User: The target here is an Hpt (histidine-containing phosphotransfer) protein from Methylobacterium, a family that relays phosphoryl groups in bacterial signalling; the sequence may be just one domain of it. The binder is an 86-residue minibinder.
Target sequence: MADDPTALRDEDARITALPIHDERKYADTLDLVGEATAKRLLGRLIDQLQAAFQGDEDRAVIAREAHALISTSGLLGCDRLSELCRDLEEAAKAGLDLRGRLCTARRTRDLTAAALLALRD
Starting binder sequence: SAARRERRRKMKRNMMDLLGALMFEAEEAQVSDESIDLIERAQEAVEDGDDDETERLAKRLRKLLGGYEEMAKLIDALLKVVRQRD

This is the structural model for those sequences.
């Protein structure tokens, strides 16, 4: 589809510069909502990541899954995943080609899940 | 200043993320339509940069949803963030 290649390269560079997991942001959220709430959000996010983007190519499903990840991933310091999901949801709603975006989202999903499982100890 | 604008963007993003998490909890708990509407209106107020309205709506949400311990924690965090405005 007609995505601007230069704009995509600039956006990819911006998103790739974002952390998989920002420990300082996670600590700030822990201070704001408390340990019990932060752990509940963490467990929920891990469960969501394990279920997300599982070979289903329906645009509506992809958009819903991406939408569901944006806020909790952002709160827990997973800024790269959060921004990728925002872009993926927007692209799905706009009828753009999702193949590359979904591939990147799946890779980032796996990196994020690994980081969060290590955080749980 | 650039520093002030960046702090503002981070605050807005933080409030939107808190409200998104609150919406998820609220939908999971099947709270009233009034509560869902108030969360949506709070999201709109944050996007509009209307901190006074955001705070007013968060206070209303605290009254309606305060019996849900986890949601109350998210609302209290939202209030803390919006009250840190200059």
């Amino acid at each position: 589809m007609a995505d601007d290649p230069t704009a995509l390269r600039d956006e990819d560079a911006r998103i790739t510069a974002l952390p998989i997991h920002d420990e300082r942001k996670y600590a700030d959220t822990l201070d704001l909502v408390g340990e019990a709430t932060a752990k509940r959000l963490l467990g929920r996010l891990i469960d969501q990541l394990q279920a997300a983007f599982q070979g289903d190519e329906d645009r509506a499903v992809i958009a819903r899954e991406a939408h569901a990840l944006i806020s909790t991933s952002g709160l827990l310091g997973c800024d790269r995943l959060s921004e990728l999901c925002r872009d993926l949801e927007e692209a799905a709603k706009a009828g753009l080609d999702l193949r590359g975006r979904l591939c990147t989202a799946r890779r980032t999903r796996d990196l994020t899940a690994a980081a969060l499982l290590a955080l749980r100890d | 200043s650039a520093a002030r604008r960046e702090r503002r963007r981070k605050m807005k993003r933080n409030m939107m993320d808190l409200l998104g998490a609150l919406m998820f909890e609220a939908e999971e708990a099947q709270v009233s339509d009034e509560s869902i509407d108030l969360i949506e209106r709070a999201q709109e107020a944050v996007e509009d940069g209307d901190d006074d309205e955001t705070e007013r709506l968060a206070k209303r949400l605290r009254k309606l949803l305060g019996g849900y311990e986890e949601m109350a924690k998210l609302i209290d965090a939202l209030l803390k963030v919006v009250r840190q405005r200059d």
Where does the binder sit?

Reply: On a mostly helical face of the target. Leu32, Val33 and Leu75 give it greasy patches, Lys25, Arg40, Arg44, Arg64 and Arg86 positive charge, and Asp28 and Asp31 negative charge. The binder uses its helices 1 and 4. At the start, its Asp17 and Leu18 lie near the target's Leu75, its Glu25 pairs with Arg40 and Arg44, and its Ala77, Lys80 and Val81 cover Leu32. Every structure and binding outcome we discuss comes from a computer model, not from an experiment.

User: Take the starting design as the current lead. Is the p.Asp17Arg variant, in helix 1, predicted to strengthen or weaken binding to the target?

Reply: Predicted to weaken it, by a large margin. Asp17 rests against the target's Ser71, Gly74 and Leu75. Arg17 instead forms a salt bridge with Asp28 and lies on Leu32 and Leu75, but the whole binder shifts, and its Glu25 loses the salt bridge with Arg44. Perhaps the new charge pair doesn't repay what the move costs. The starting design remains the current lead.

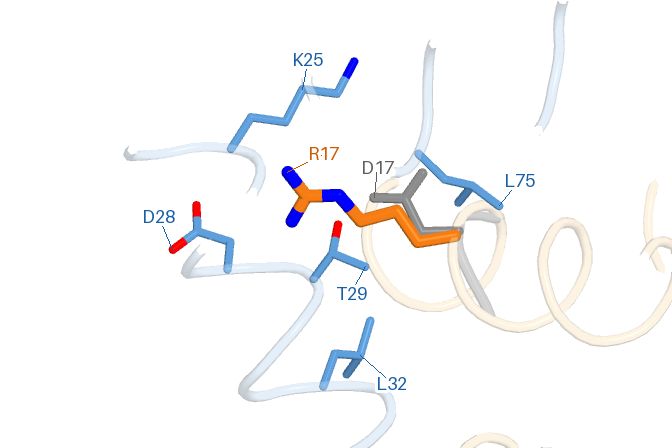
Binder edit p.Asp17Arg, old side chain gray and new one orange, with the old binder laid onto the new pose and the target's Lys25, Asp28, Thr29, Leu32 and Leu75 in blue. In every panel, a dashed line is a polar contact in that particular model; some don't hold up in repeat predictions, and the text doesn't count them.

User: Now helix 4. Describe the change in predicted affinity resulting from p.Glu70Tyr.

Reply: Predicted affinity rises, plainly. Glu70 hydrogen-bonds to the target's Thr37 and lies on Arg40. Tyr70 gives up that hydrogen bond but covers Ala36, Thr37 and Arg40. A likely reason is that the large aromatic ring offers more surface than the acid did. Nearby, the binder's Lys73 now reaches Thr37 too. This edit is carried forward, so the current lead has Tyr70.

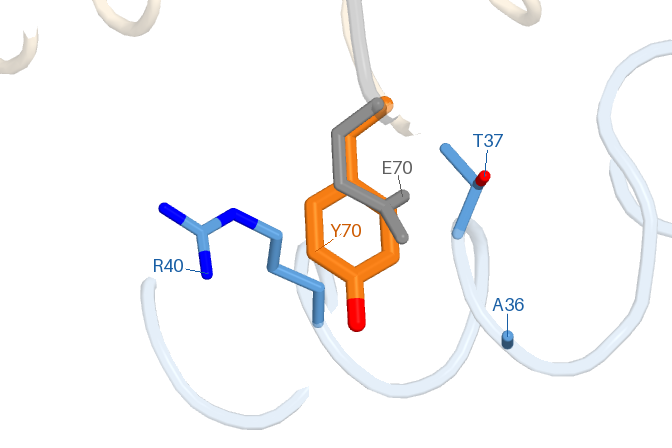
Binder edit p.Glu70Tyr beside the target's Ala36, Thr37 and Arg40.

User: Would you kindly tell me whether the p.Asp17Ala/Phe24Asn/Val82Ala variant is a gain or a loss for binding, in your view?

Reply: Seemingly a loss, and a large one in the prediction. Ala17 still touches the target's Ser71 and Leu75, as Asp17 did, and residue 82 has no lasting contact either way. The visible change is at 24: the Phe side chain lay on Arg44, whereas Asn24 meets that residue only through a hydrogen bond from its own backbone. Lost aromatic surface may matter, but the three edits came together and can't be separated. The current lead is unchanged.

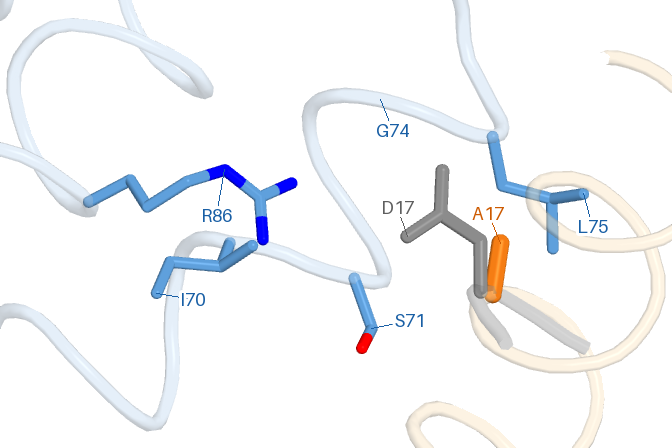
Binder edit p.Asp17Ala near the target's Ile70, Ser71, Gly74, Leu75 and Arg86.

User: Should p.Glu25Asp be avoided?

Reply: Not necessarily; it's neutral in the prediction. Glu25 in helix 1 forms salt bridges with the target's Arg40 and Arg44 and also lies on Arg40. Asp25 keeps both salt bridges and loses only the packing. The shared negative charge probably explains the tie. The edit isn't carried forward.

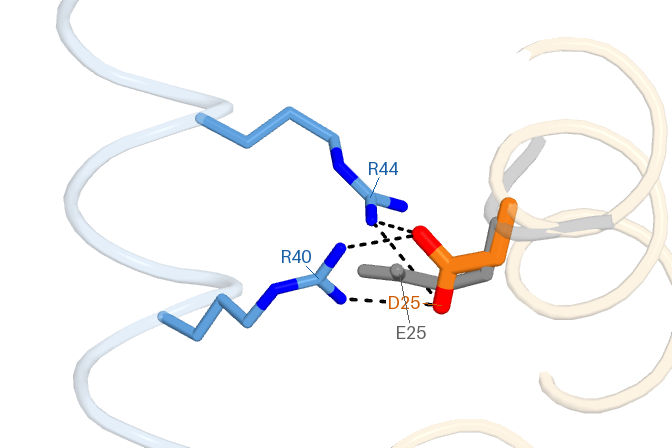
Binder edit p.Glu25Asp facing the target's Arg40 and Arg44.

User: Is the p.Asn14Val/Asp17Lys/Lys73Phe variant predicted to strengthen or weaken binding to the target?

Reply: Predicted to strengthen it, plainly. Asn14 only grazes the target's Leu32 and Leu75, while Val14 sits firmly on both and on Thr29. Lys17 lies on Gly74 and Leu75, though close to the like-charged Arg86. Phe73 covers Thr37, Arg40 and Leu41, where Lys73 met only Thr37. The binder also shifts: its Lys10 gains a salt bridge with Asp28 and its Met11 reaches Leu32, while its Arg13 loses the one with Glu83. Added nonpolar surface at 14 and 73 is a plausible reason, but no single edit can take the credit. All three are carried forward, joining Tyr70 in the current lead.

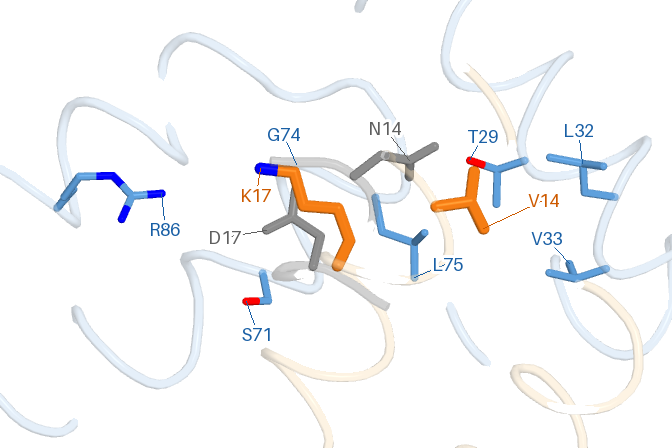
Binder edits p.Asn14Val and p.Asp17Lys among the target's Thr29, Leu32, Val33, Ser71, Gly74, Leu75 and Arg86.

User: On that lead, describe the change in predicted affinity resulting from p.Phe24Asp/Glu25Tyr/Tyr70Gln.

Reply: Predicted affinity falls, plainly. In this lead Phe24 lies on the target's His67 and Ala68; Asp24 has only a hydrogen bond to His67. Glu25's salt bridge with Arg44 becomes a hydrogen bond from Tyr25. Tyr70 lies on Arg44, but Gln70 makes just a faint contact with Arg40. The candidate trades aromatic surface and a charge pair for weaker-looking contacts, which may be why it slips, though the edits' shares are unknown. The current lead stands.

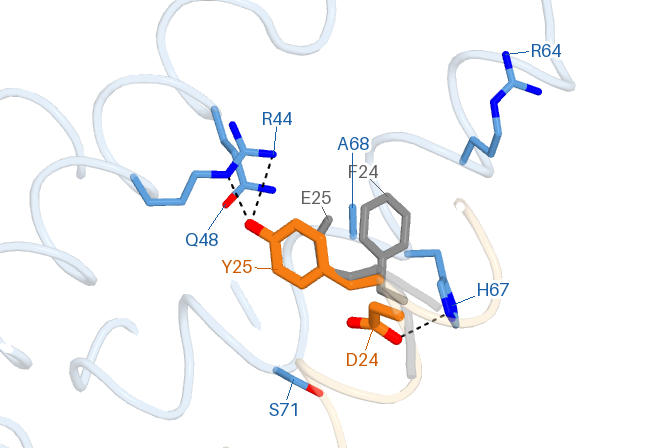
Binder edits p.Phe24Asp and p.Glu25Tyr near the target's Arg44, Gln48, Arg64, His67, Ala68 and Ser71.

User: Would you kindly tell me whether the p.Gly20Tyr/Phe24Tyr/Phe73Leu variant is a gain or a loss for binding, in your view?

Reply: Seemingly a loss, of plain size in the prediction. Tyr20 touches the target's Ser71 no more firmly than Gly20 did, and Tyr24 keeps Phe24's contacts with His67 and Ala68. Leu73 holds Thr37 and Arg40 but lets go of Leu41. Elsewhere the binder's Val14 leaves Thr29 and its Arg13 leaves Lys25. These changes are modest, and the contacts don't show which edit does the harm. The current lead stays as it was.

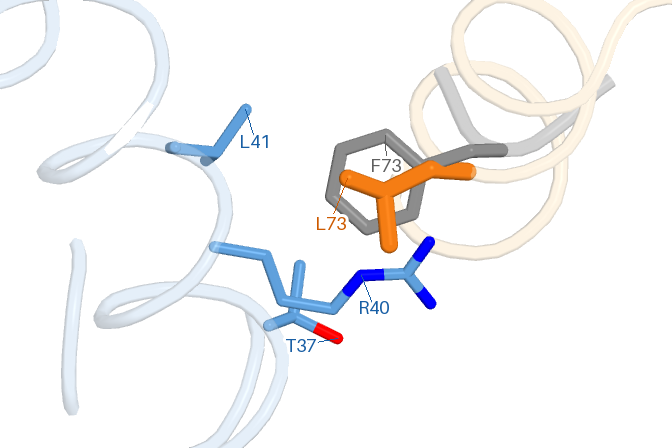
Binder edit p.Phe73Leu with the target's Thr37, Arg40 and Leu41.

User: Should p.Lys17His be avoided?

Reply: Not necessarily; predicted binding is about the same. His17 covers the target's Gly74 and Leu75 just as Lys17 does, without the like charge near Arg86. On the other side, the binder's Arg13 loses its salt bridge with Asp28. Those two changes may offset each other. Lys17 stays in the current lead.

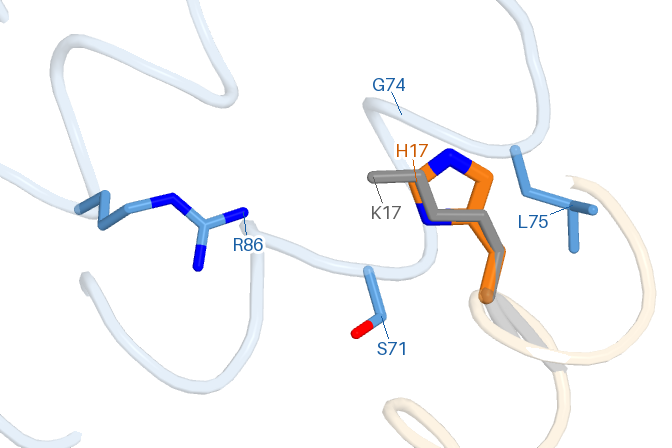
Binder edit p.Lys17His near the target's Ser71, Gly74, Leu75 and Arg86.

User: Is the p.Glu25Asp variant, tried again on this newer lead, predicted to strengthen or weaken binding to the target?

Reply: Neither; predicted binding stays about the same. Glu25 now has one salt bridge, with the target's Arg44, and Asp25 keeps it. As before, retaining the negative charge seems to be enough. The current lead keeps Glu25.

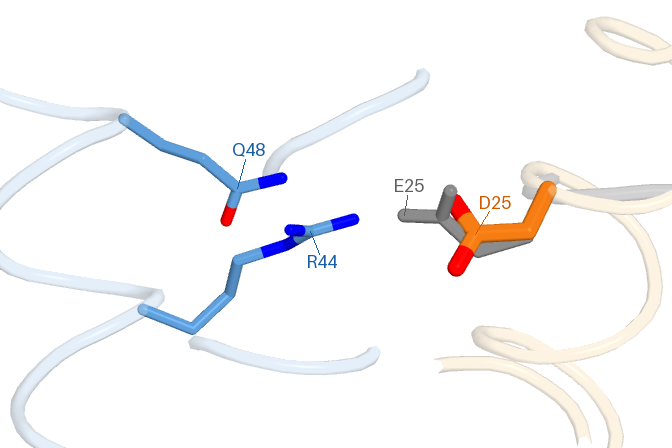
Binder edit p.Glu25Asp, made on the newer lead, with the target's Arg44 and Gln48.

User: Describe the change in predicted affinity resulting from p.Arg13Gln/Glu28Val/Ala77Leu.

Reply: Predicted affinity falls, by a large margin. Arg13 lies on the target's Lys25 and has a salt bridge with Asp28; Gln13 keeps no lasting contact. Glu28 lies on Arg64, and Val28 loses that as well. Leu77 does gain, settling on Val33 and Thr37 where Ala77 only brushed Thr37. The likeliest cost is the loss of two charged side chains facing charged partners, but the edits weren't tested apart. The current lead is unchanged.

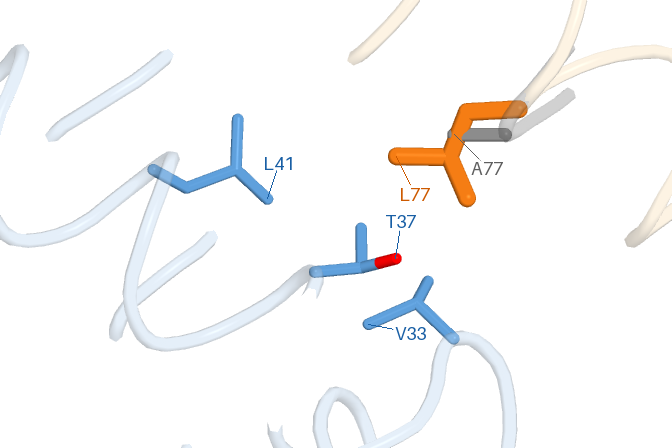
Binder edit p.Ala77Leu beside the target's Val33, Thr37 and Leu41.

User: Would you kindly tell me whether the p.Phe73Met variant is a gain or a loss for binding, in your view?

Reply: Seemingly neither; a wash in the prediction. Met73 still covers the target's Thr37 and Arg40, though it gives up Leu41. The binder's Ala77 picks up Val33 while its Val14 leaves Thr29. Both side chains are large and nonpolar, which probably lets one stand in for the other. Phe73 stays in the current lead.

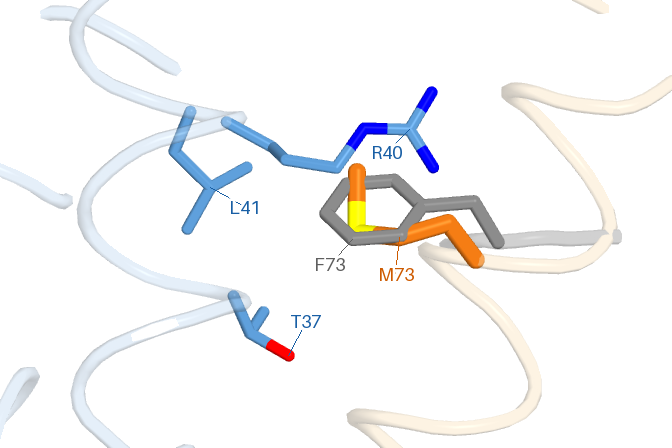
Binder edit p.Phe73Met with the target's Thr37, Arg40 and Leu41.

User: Should p.Lys10Glu/Glu27Asn/Val81Arg be avoided?

Reply: Yes, predicted binding drops sharply. The model doesn't settle on a trustworthy placement for this candidate, so its new contacts can't be read. What is at stake is clearer: Lys10 has a salt bridge with the target's Asp28, Val81 lies on Leu32, and Glu27 barely reaches His67. Glu10 would put negative charge where a positive one paired with Asp28, and Arg81 would put charge against a greasy residue. Either could hurt, but the combination hides which does. The current lead holds.

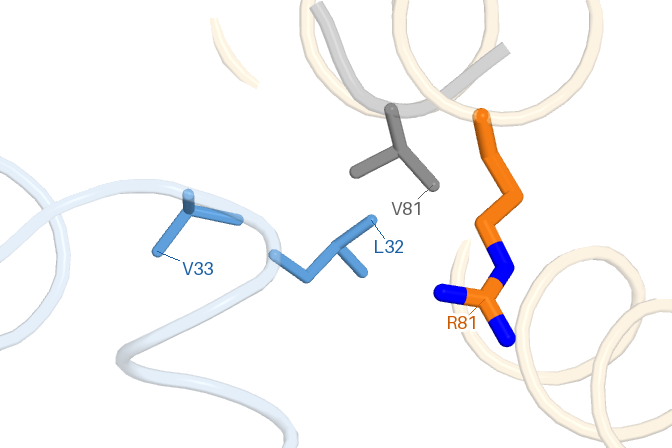
Binder edit p.Val81Arg near the target's Leu32 and Val33.

User: Is the p.Gly20Gln/Phe24Gln/Glu25Tyr variant predicted to strengthen or weaken binding to the target?

Reply: Predicted to weaken it, plainly. Gln24 stays on the target's His67, hydrogen-bonds to its backbone and to Ser71, but loses Ala68. Tyr25 swaps the salt bridge with Arg44 for hydrogen bonds to Arg44 and Gln48, and lies on Arg44. Gln20 adds little over Gly20. Meanwhile the binder's Val14 drops Thr29 and Leu75. So new polar contacts don't seem to make up for lost nonpolar ones and a lost charge pair, though the edits can't be told apart. The current lead is kept.

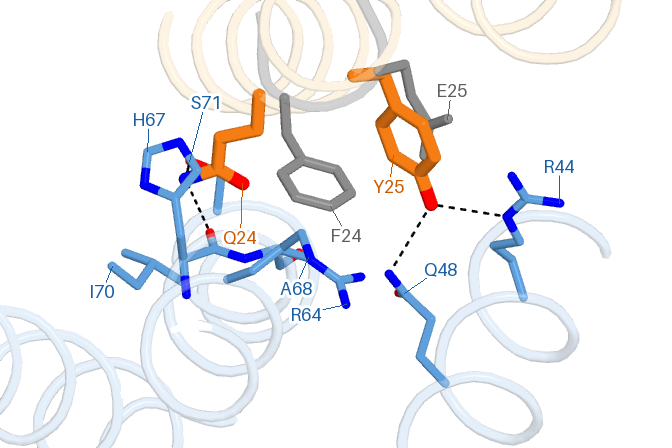
Binder edits p.Phe24Gln and p.Glu25Tyr around the target's Arg44, Gln48, Arg64, His67, Ala68, Ile70 and Ser71.

User: Describe the change in predicted affinity resulting from p.Lys10Arg/Met11Tyr/Leu18Trp.

Reply: Predicted affinity falls, by a large margin. Arg10 pairs with the target's Asp28 and Asp31, and Trp18 spreads over Val33, Leu41 and Leu75, where Leu18 met only Leu75. Yet Tyr11 hardly meets Leu32, which Met11 covered, and the binder shifts. Its Val14 loses Thr29 and Leu75, and its Lys17 comes near the like-charged Lys25. The bulky new side chains may force that shift, but which edit is responsible is unresolved. The current lead remains.

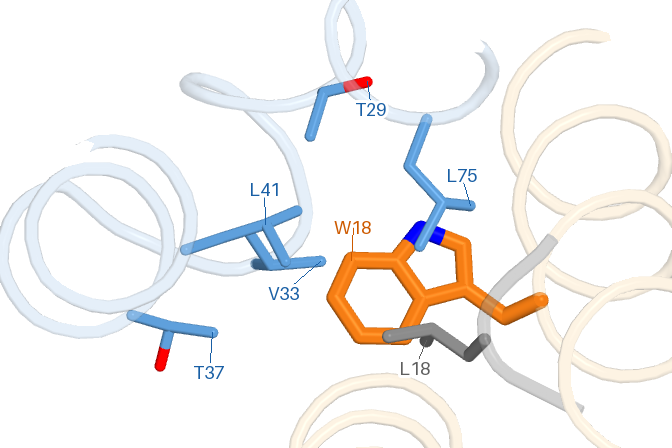
Binder edit p.Leu18Trp among the target's Thr29, Val33, Thr37, Leu41 and Leu75.

User: Would you kindly tell me whether the p.Lys80Tyr variant is a gain or a loss for binding, in your view?

Reply: Seemingly neither; the prediction has it level. Lys80, in helix 4, lies on the target's Val33 and hydrogen-bonds to its backbone. Tyr80 loses that hydrogen bond but covers both Leu32 and Val33. Extra aromatic surface probably balances the lost polar contact. Lys80 stays in the current lead.

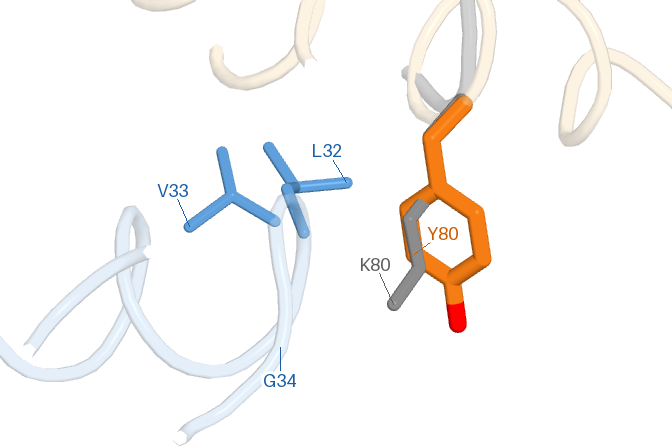
Binder edit p.Lys80Tyr near the target's Leu32, Val33 and Gly34.

User: Should p.Lys10Arg/Ala21Met/Tyr70Phe be avoided?

Reply: Not necessarily; the three together are predicted neutral. Arg10 keeps the packing and salt bridge with the target's Asp28, as expected for the same charge. Phe70 stays on Arg44 without Tyr70's hydroxyl. Met21 settles on Leu41, Ser71 and Thr72, where Ala21 only skimmed the last two, yet that brings no visible benefit. Small effects could be cancelling out. None of these edits is carried forward.

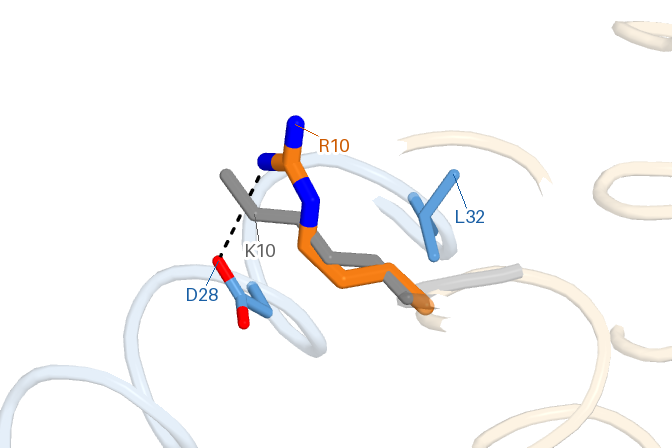
Binder edit p.Lys10Arg beside the target's Asp28 and Leu32.

User: Is the p.Lys17Tyr variant predicted to strengthen or weaken binding to the target?

Reply: Neither; predicted binding stays about the same. Tyr17 keeps the target's Gly74 and Leu75, adds Ser71, and removes the like charge near Arg86. That looks favorable on paper, but the contacts don't explain why it brings no gain. The current lead keeps Lys17.

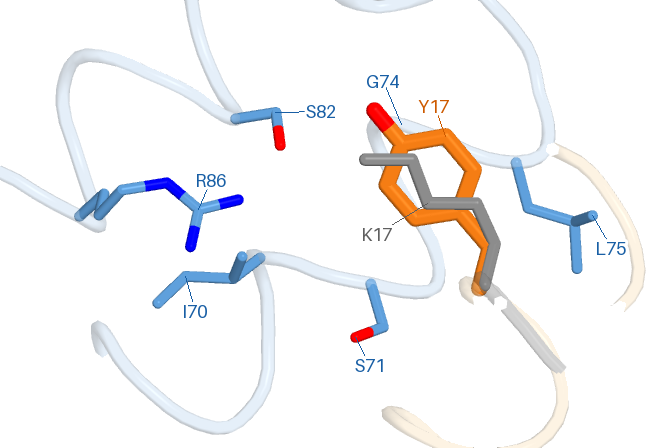
Binder edit p.Lys17Tyr near the target's Ile70, Ser71, Gly74, Leu75, Ser82 and Arg86.

User: Which design comes out best overall, then?

Reply: The one combining p.Asn14Val/Asp17Lys/Glu70Tyr/Lys73Phe, predicted to bind far better than the starting design, with a confidently modelled interface. Whether it really binds is unknown.
Best binder sequence: SAARRERRRKMKRVMMKLLGALMFEAEEAQVSDESIDLIERAQEAVEDGDDDETERLAKRLRKLLGGYEYMAFLIDALLKVVRQRD

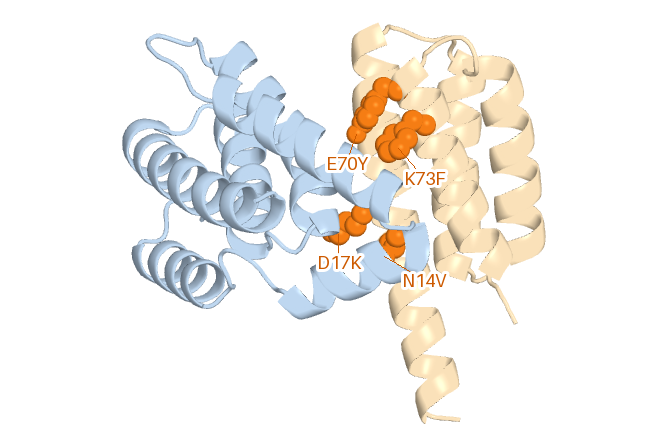
The whole complex, target in pale blue and binder in pale orange, with the side chains that differ from the start as orange spheres.

User: What does this target want from a binder?

Reply: The predictions favor nonpolar side chains over its greasy patches, framed by matched charges. On helix 1, Val14 and Leu18 serve the target's Leu75, with Val14 and Met11 also on Leu32. On helix 4, Val81 covers Leu32, and position 73 wants a large nonpolar residue over Thr37 and Arg40: Phe and Met come out level, while Leu appears only in a losing combination. At 70, Tyr is favored over Glu, and Phe seems tolerated.

Position 24 looks best left as Phe against His67 and Ala68, since every candidate replacing it loses, though always alongside other edits. For charge, position 10 suits Lys or probably Arg near Asp28, and position 25 suits Glu or Asp facing Arg44. Arg13 and Glu28 are worth keeping, with the caution that they were only changed together. Positions 17 and 80 are more forgiving: Lys, His and Tyr are level at 17, as are Lys and Tyr at 80.

The predictions advise against Arg17, at least in the starting pose. They also give reason for caution about reversing the charge at 10, placing charge at 81, swapping the acid at 25 for Tyr, or adding bulk at 11 and 18, although those edits were tested only in combinations. An added contact isn't enough by itself: several candidates gain one and still lose predicted affinity, often as contacts elsewhere give way.